Engineer: The target is a STAS domain-containing protein from Methylocystaceae, possibly a single domain of it: MITVRLPEILDIRAASPLAAELLHARGNPLTIDASDVAKVGTQCIQVLLSAHATWTADGLPLNVAHPSETLLDALETLGIPFTKISEQESAK

The starting design is an 83-residue minibinder: MSEETLQEYEQWVIIFKFEYNAVRSARAKGITEKSKEAAIFAMKVMIKLMKKFLEENKDLEPEKRKTVEKMIKLLEEEIKKLQ

This is the structural model for those sequences.
Amino acid sequence: MITVRLPEILDIRAASPLAAELLHARGNPLTIDASDVAKVGTQCIQVLLSAHATWTADGLPLNVAHPSETLLDALETLGIPFTKISEQESAK
Amino acid sequence: MSEETLQEYEQWVIIFKFEYNAVRSARAKGITEKSKEAAIFAMKVMIKLMKKFLEENKDLEPEKRKTVEKMIKLLEEEIKKLQ
């Protein structure tokens, strides 16, 4: 089990480092802690979508825990169900 | 072109490579229906966002514009292969 904590600011400049960090975790069950996310851009959301697709293809779980309201609002604005970035829906 | 446009372009190239390599690898290994659905959804969103990027960034250099258009076409082809 690997846990990756998302930074507060997930703007365009964060997309490449995020993708690299997630690729280093590939091959392991992954929990992404999204509790601190206060700003998020479309590029970082695309990285999360791509990561979910990758882990699904690998047959390994990727779960987004403690999604901030900001992240949830961004997904809603783009019409993206939470289940497209996380294997399991967040209970809280 | 502006620095913001170039930076966004470079990020799309990186994100495209991440997604495209993952999809091609999954197809080679034998893709499940769940994996197929996740991959198609992610690619469709990427195509939408990249098209929006082209629409909103008219100052993008012509060669880079052609590169983004090719990336979109490659994603469309991968979706067809999975469907």
């Amino acid at each position: 089990m690997i846990t990756v904590r998302l930074p507060e600011i997930l703007d365009i400049r964060a997309a490449s480092p995020l993708a690299a960090e997630l690729l280093h975790a590939r091959g392991n069950p992954l929990t992404i802690d999204a509790s601190d996310v206060a700003k998020v851009g479309t590029q970082c959301i695309q990285v999360l979508l791509s990561a979910h697709a990758t882990w699904t293809a690998d047959g390994l779980p990727l779960n987004v825990a403690h999604p901030s309201e900001t992240l949830l609002d961004a997904l809603e604005t783009l019409g993206i169900p939470f289940t497209k970035i996380s294997e399991q829906e967040s209970a809280k | 072109m502006s620095e913001e446009t170039l930076q966004e372009y470079e990020q799309w190239v990186i994100i495209f490579k991440f997604e495209y390599n993952a999809v091609r690898s999954a197809r080679a290994k034998g893709i499940t229906e769940k994996s197929k659905e996740a991959a198609i959804f992610a690619m469709k969103v990427m195509i939408k966002l990249m098209k929006k990027f082209l629409e909103e960034n008219k100052d993008l250099e012509p060669e880079k514009r052609k590169t983004v258009e090719k990336m979109i076409k490659l994603l469309e082809e991968e979706i067809k292969k999975l469907q």

Where do they meet?

Analyst: Two binder helices lie against a mostly helical site. The first runs from target Ile12 and Gln43, past Ser50, to Asp58. The second covers target Gln46, Leu49, Ala53, Thr56 and Ala57, and reaches the loop residues Ile80 and Pro81. All the structures and outcomes here are computed predictions, not measurements.

Engineer: Each candidate makes one swap in the parent, the best binder so far. What is the expected outcome of serine 35 to alanine?

Analyst: Binding is likely improved, and this candidate becomes the parent. Either residue, on the second helix, rests against target Thr56 and Ala57. With those contacts unchanged, the gain may come from alanine's preference for helices, or from removing a hydroxyl from a snug spot.

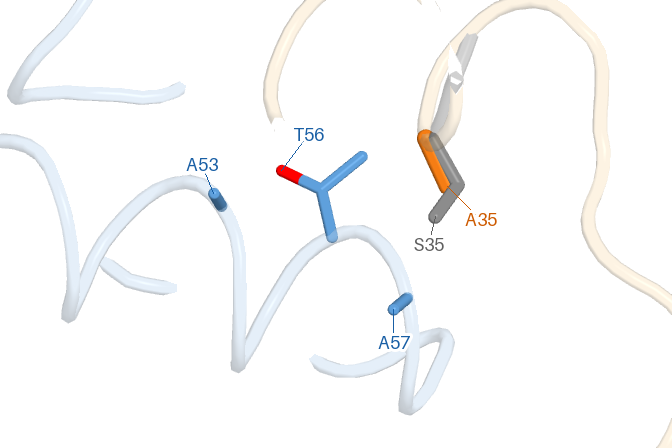
Serine 35 to alanine, with the old side chain gray, the new one orange, and target Ala53, Thr56 and Ala57 blue. These views use one predicted model apiece and draw its polar contacts as dashes; only those that persist from model to model count as bonds in the text.

Engineer: Is predicted binding lower or higher after alanine 22 to threonine?

Analyst: Neither; it is essentially the same. This first-helix position still touches target Thr54, and threonine adds a hydrogen bond to it. That bond may only repay the cost of taking both hydroxyls out of water. The parent keeps alanine.

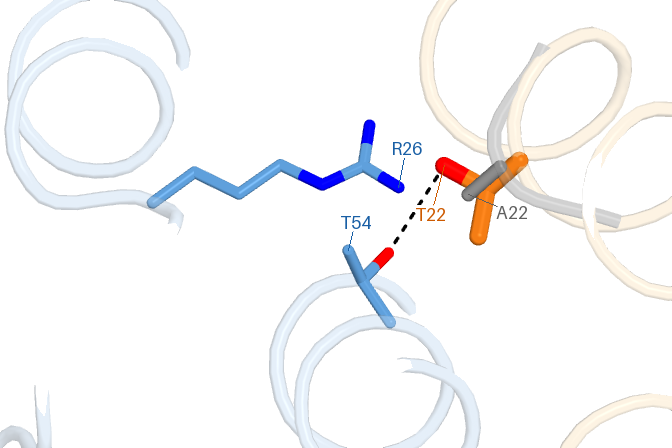
Alanine 22 to threonine, with target Arg26 and Thr54.

Engineer: Would you call alanine 35 to histidine beneficial, detrimental or neutral?

Analyst: Detrimental, by a large predicted margin. Histidine meets target Thr56 and Ala57 just as alanine does, so the contacts alone don't explain the drop. Its ring is probably too bulky where the helices approach closely. Alanine stays.

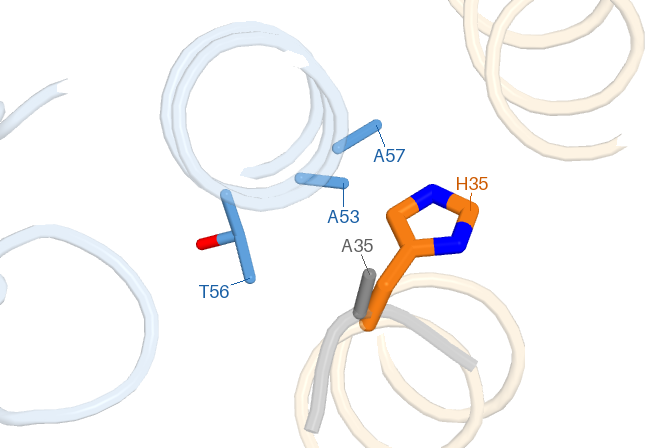
Alanine 35 to histidine, with target Ala53, Thr56 and Ala57.

Engineer: Does alanine 42 to leucine leave binding intact?

Analyst: No, it is predicted to impair binding severely. On the second helix, leucine keeps the backbone hydrogen bond with target Gln46 and the contact with target Leu49, and also reaches Ala53. Elsewhere, binder Glu19 gains a hydrogen bond to target Gln46, but binder Met46 loses its own, and binder Phe18 and Ala22 part from target Ala51 and Thr54, respectively. The extra bulk seems to shift the binder out of its seat.

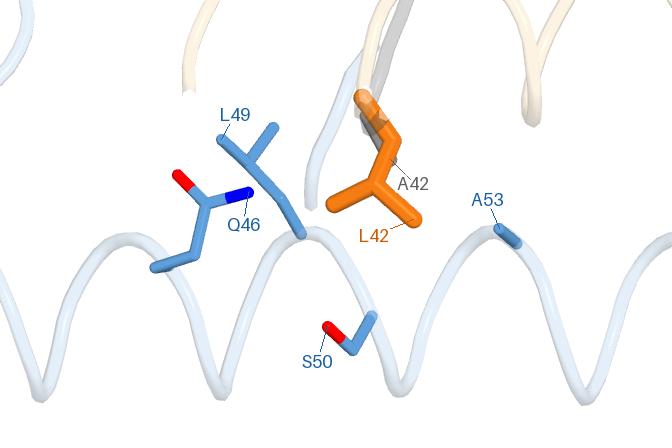
Alanine 42 to leucine, with target Gln46, Leu49, Ser50 and Ala53.

Engineer: How should phenylalanine 41 to tryptophan compare with the parent?

Analyst: Binding is likely impaired. Phenylalanine reaches from the second helix into a patch made of target Leu49, Ile80, Pro81 and Lys84. Tryptophan retains only Pro81 and Lys84, suggesting that the larger ring cannot settle against the most hydrophobic part of the patch.

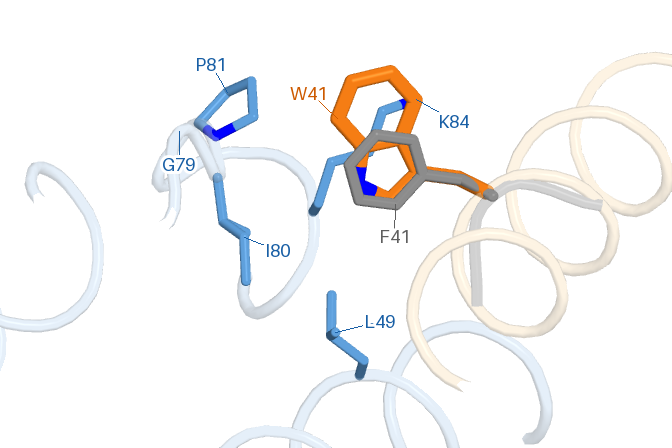
Phenylalanine 41 to tryptophan, with target Leu49, Ile80, Pro81 and Lys84.

Engineer: Does glutamate 19 to tyrosine lower or raise binding?

Analyst: Neither, according to the prediction. Glutamate, on the first helix, hydrogen bonds to target Ser50. Tyrosine gives up that bond but lies against both Ser50 and Ala53, while binder Phe18 trades target Ala51 for Ala19. The added packing may offset the lost bond, and the parent stands.

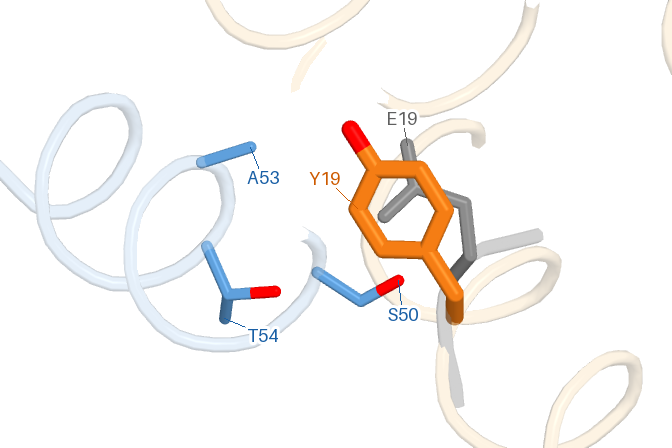
Glutamate 19 to tyrosine, with target Ser50, Ala53 and Thr54.

Engineer: Choose a label for glutamate 8 to glutamine: beneficial, detrimental or neutral.

Analyst: Neutral, as modelled. Early in the first helix, both residues touch target Ile12 and hydrogen bond with target Gln43, though with glutamine the bond involves backbone. The negative charge appears dispensable, but removing it gains nothing, so glutamate remains.

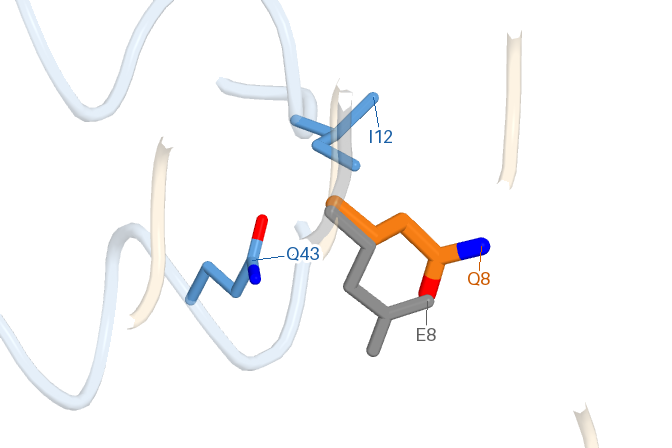
Glutamate 8 to glutamine, with target Ile12 and Gln43.

Engineer: Is binding preserved with serine 25 to glutamate?

Analyst: Yes, and it is predicted to improve. Serine, on the first helix, only grazes Arg26 in a target loop. Glutamate has the reach and the negative charge to form a salt bridge with that arginine, which probably explains the gain. The parent now carries Glu25 along with Ala35.

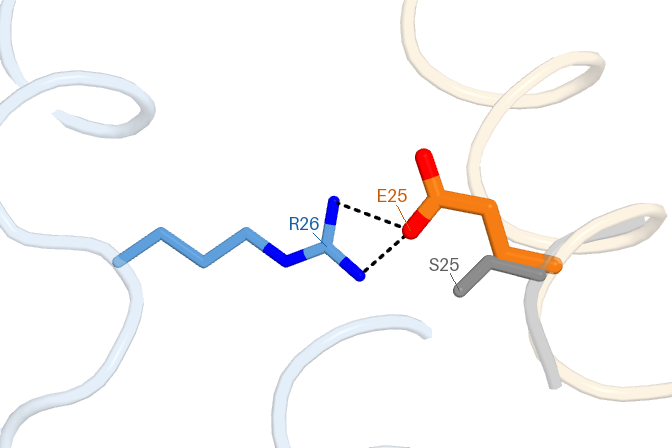
Serine 25 to glutamate, with target Arg26.

Engineer: What is expected from methionine 46 to glycine?

Analyst: Binding is likely comparable to the parent's. This second-helix position loses its side-chain packing against target Gln46 but keeps the backbone hydrogen bond. Meanwhile binder Gln7 meets target Ile12, binder Ile14 meets target Ser16, and binder Glu19 bonds to target Gln46. These adjustments may compensate for the missing side chain. Methionine is retained.

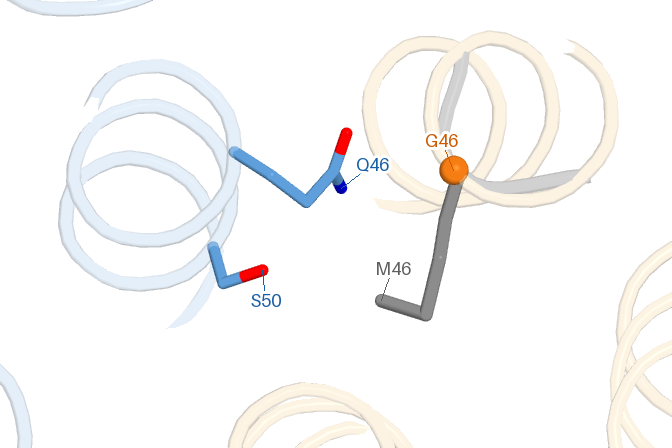
Methionine 46 to glycine, with target Gln46 and Ser50.

Engineer: Is binding lower or higher after glutamate 37 to aspartate?

Analyst: Computed binding is essentially the same. Either acid, on the second helix, makes only glancing contact with target Lys84, so shortening the side chain seems to leave little to lose. The parent is unchanged.

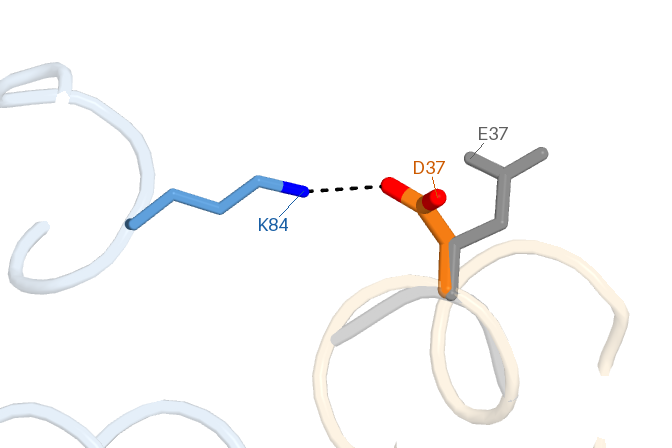
Glutamate 37 to aspartate, with target Lys84.

Engineer: Is glutamate 25 to aspartate beneficial, detrimental or neutral?

Analyst: Neutral in the prediction. The shorter acid still forms the salt bridge with target Arg26. It also sits near the like charge of target Asp58, with no evident net cost. The charge pairing appears to matter more than the exact length, and the parent keeps glutamate.

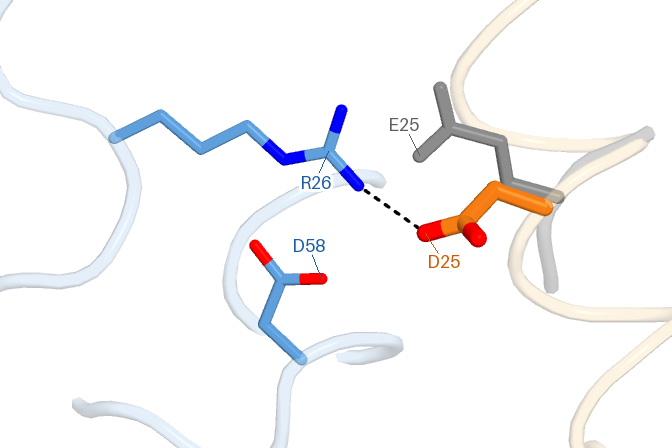
Glutamate 25 to aspartate, with target Arg26 and Asp58.

Engineer: Does phenylalanine 18 to leucine leave binding intact?

Analyst: Yes, predicted binding is essentially untouched. The ring, on the first helix, lies against target Leu23, Ser50 and Ala51, whereas leucine just brushes target Ala19 and Leu23. Binder Gln11 also loses its packing against target Ser16. The contacts don't explain why these losses cost so little. Phenylalanine stays.

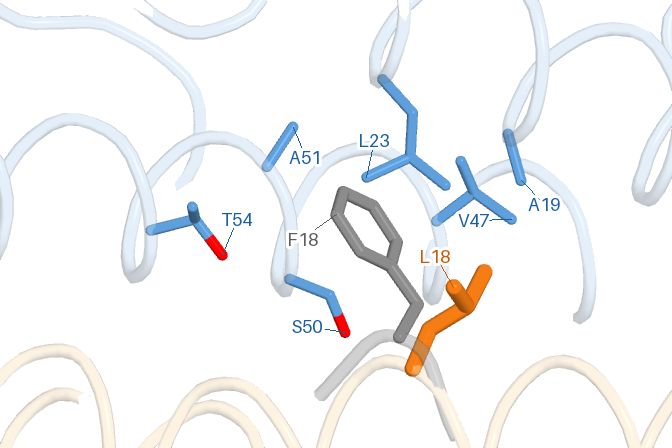
Phenylalanine 18 to leucine, with target Ala19, Leu23, Ser50 and Ala51.

Engineer: How is methionine 46 to threonine expected to fare?

Analyst: Binding is likely impaired, and greatly. Threonine still touches target Gln46, with a side-chain hydrogen bond replacing the backbone one. Binder Glu19 and Val45 gain contacts with that glutamine, and binder Ile14 with target Ser16. However, binder Gln11 loses its bond to the backbone of target Ile12, and binder Glu19 its packing against target Ser50. Since glycine is tolerated, the trouble is probably threonine's branching next to the backbone more than the absence of methionine.

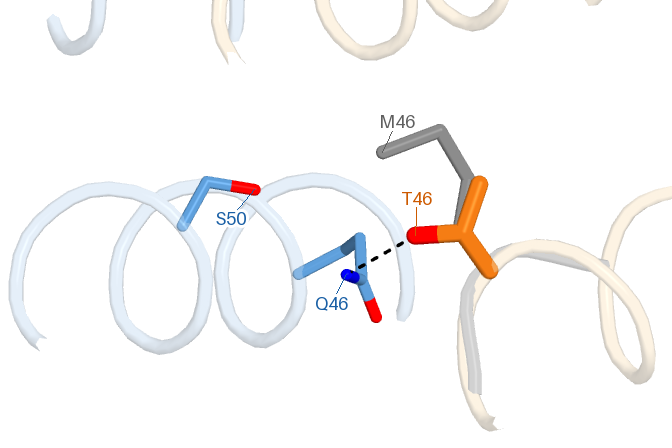
Methionine 46 to threonine, with target Gln46 and Ser50.

Engineer: Does binding come out lower or higher with alanine 42 to valine?

Analyst: Lower in the prediction, though the drop is smaller than with leucine. Valine touches target Ser50 as well as Leu49, but the backbone hydrogen bond with target Gln46 disappears. Binder Phe41 also loses target Pro81, and binder Leu49 loses target Thr42. Even modest added bulk seems to displace the second helix.

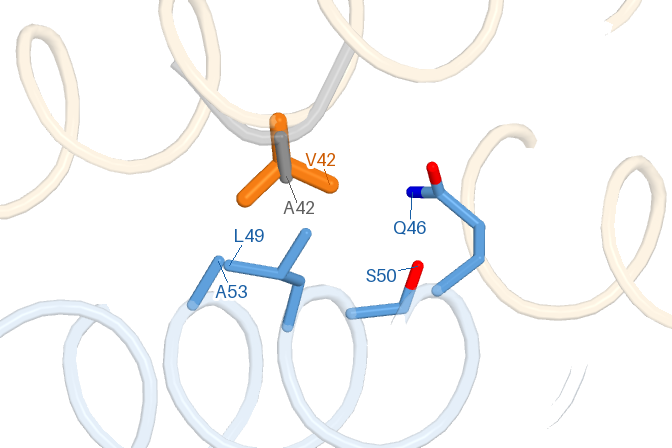
Alanine 42 to valine, with target Gln46, Leu49, Ser50 and Ala53.

Engineer: Which label fits phenylalanine 41 to glutamate?

Analyst: Detrimental, as computed. Glutamate loses target Leu49, Ile80 and Pro81, and touches Lys84 without forming a salt bridge. New contacts from binder Gln7 to target Ile12 and binder Ala38 to target Thr56 don't make up the difference. As with tryptophan, lost hydrophobic packing is the likely cause.

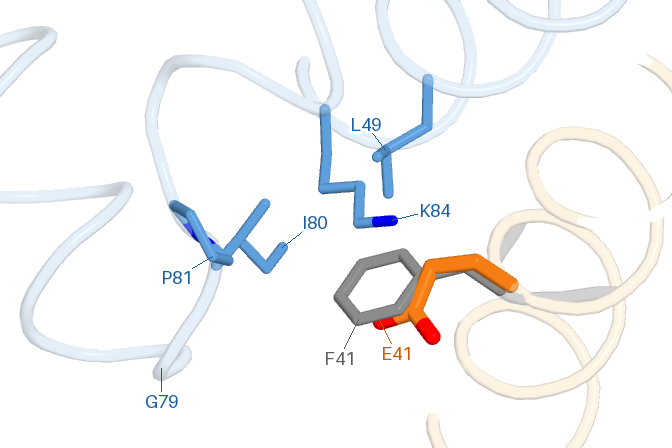
Phenylalanine 41 to glutamate, with target Leu49, Ile80, Pro81 and Lys84.

Engineer: Is binding preserved with glutamine 11 to leucine?

Analyst: Yes, it is expected to be about the same. Glutamine, on the first helix, hydrogen bonds to the backbone of target Ile12 and Ser16. Leucine's side chain cannot, but it nestles against target Ala15, Ser16 and Gln43, while binder Ile15 loses touch with that Gln43. Packing seems to substitute for the polar bonds, and the parent stands.

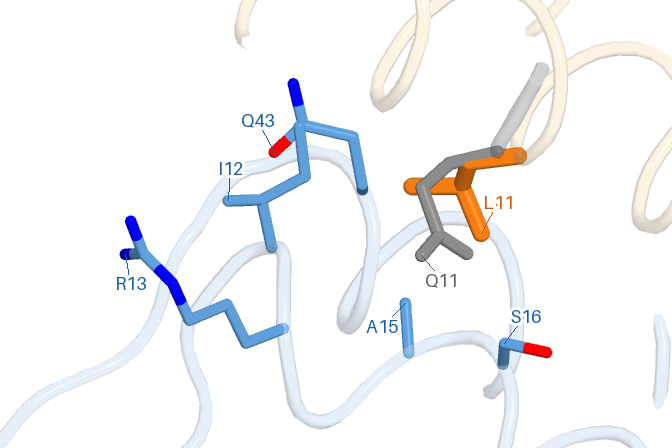
Glutamine 11 to leucine, with target Ile12, Ala15, Ser16 and Gln43.

Engineer: What is the expected outcome of isoleucine 14 to serine?

Analyst: Likely comparable to the parent. Isoleucine, on the first helix, only skims target Ser16 and Ala19, while serine hydrogen bonds to that Ser16. Water probably competes for a bond at the edge of the interface, leaving little net gain. Isoleucine remains.

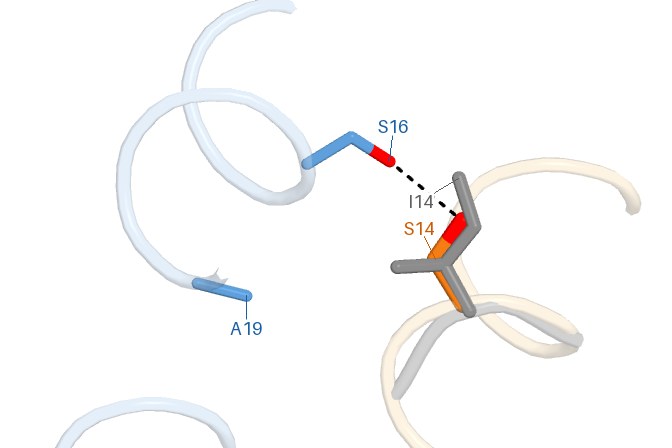
Isoleucine 14 to serine, with target Ser16 and Ala19.

Engineer: Is predicted binding lower or higher after alanine 42 to glutamate?

Analyst: Much lower. Glutamate keeps alanine's contacts with target Gln46 and Leu49, adds packing against Ser50 and Ala53, and hydrogen bonds to Ser50. Taken with leucine and valine, this suggests a space too tight for a larger residue, whatever contacts it adds. Burying a charge may cost something too.

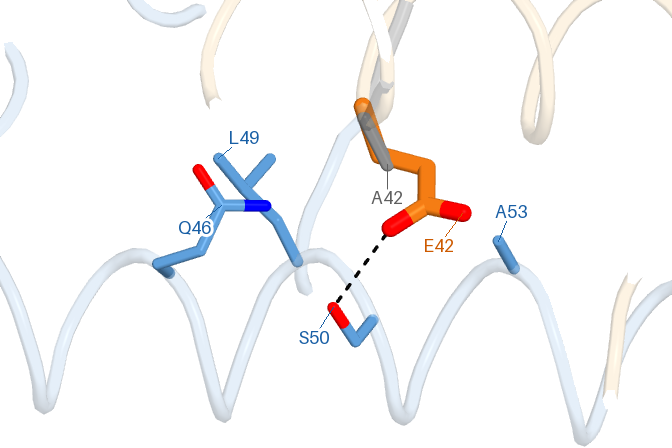
Alanine 42 to glutamate, with target Gln46, Leu49, Ser50 and Ala53.

Engineer: Is glutamine 11 to asparagine beneficial, detrimental or neutral?

Analyst: Beneficial in the prediction, so it is carried forward. The shorter amide keeps the bond to the backbone of target Ile12, hydrogen bonds to target Ser16 and Gln43, and fits against Ala15 and Gln43. Binder Glu4 and Gln7 now rest on target Ile12, and binder Glu8 on target Gln43, though binder Phe18 leaves target Ser50. Asparagine may let this end of the helix sit closer while satisfying the polar groups around it.

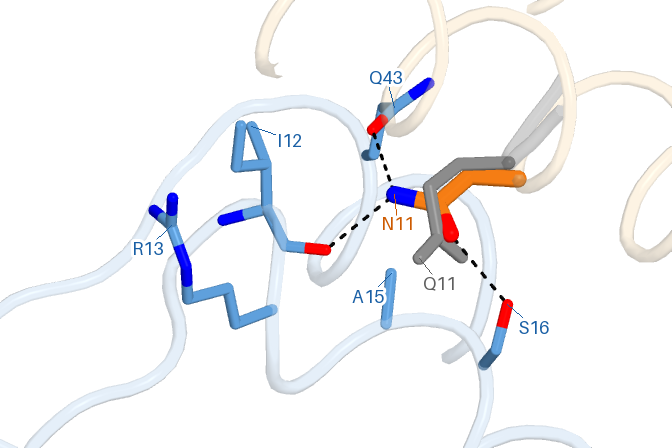
Glutamine 11 to asparagine, with target Ile12, Ala15, Ser16 and Gln43.

Engineer: Which candidate ranks best overall?

Analyst: The one combining serine 35 to alanine, serine 25 to glutamate and glutamine 11 to asparagine. Its predicted binding is far better than the starting design's, and its interface is modelled with confidence: MSEETLQEYENWVIIFKFEYNAVREARAKGITEKAKEAAIFAMKVMIKLMKKFLEENKDLEPEKRKTVEKMIKLLEEEIKKLQ

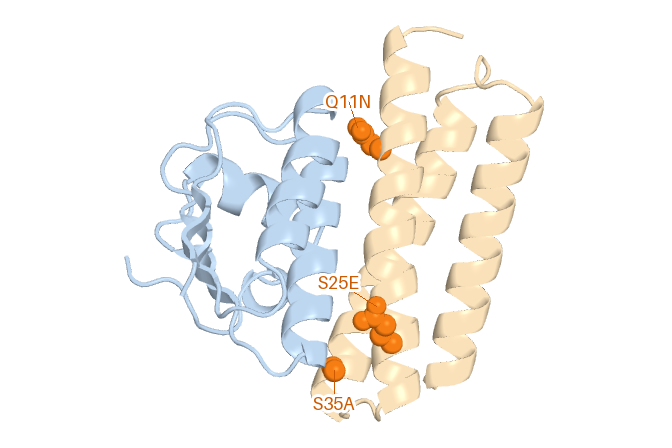
The final complex, with the target pale blue, the binder pale orange, and the side chains that differ from the start as orange spheres.

Engineer: What does this target want from a binder?

Analyst: On the second helix, the predictions favor a close fit. They prefer alanine at binder position 35, against target Thr56 and Ala57, and at position 42, against target Gln46 and Leu49. Binder position 41 does best with phenylalanine reaching target Leu49 and Ile80, while position 46 of the binder accepts methionine or glycine.

On the first helix, they favor well-placed polar groups: asparagine at 11, bonding with target Ile12, Ser16 and Gln43, and an acid at 25, paired with target Arg26. Binder positions 8, 14, 18, 19, 22 and 37 each tolerate the one swap tried. Binder Trp12 and Ile15 cover target Gln43 and Gln46, and binder Lys29 and Lys34 pair with target Asp58 and Glu87, but no candidate tests their importance.

The predictions argue against anything larger than alanine at binder position 42, histidine's bulk at 35, threonine at 46, and tryptophan or glutamate at 41. They also give little reason to add a hydrogen bond for its own sake, least of all with a side chain that crowds the helices.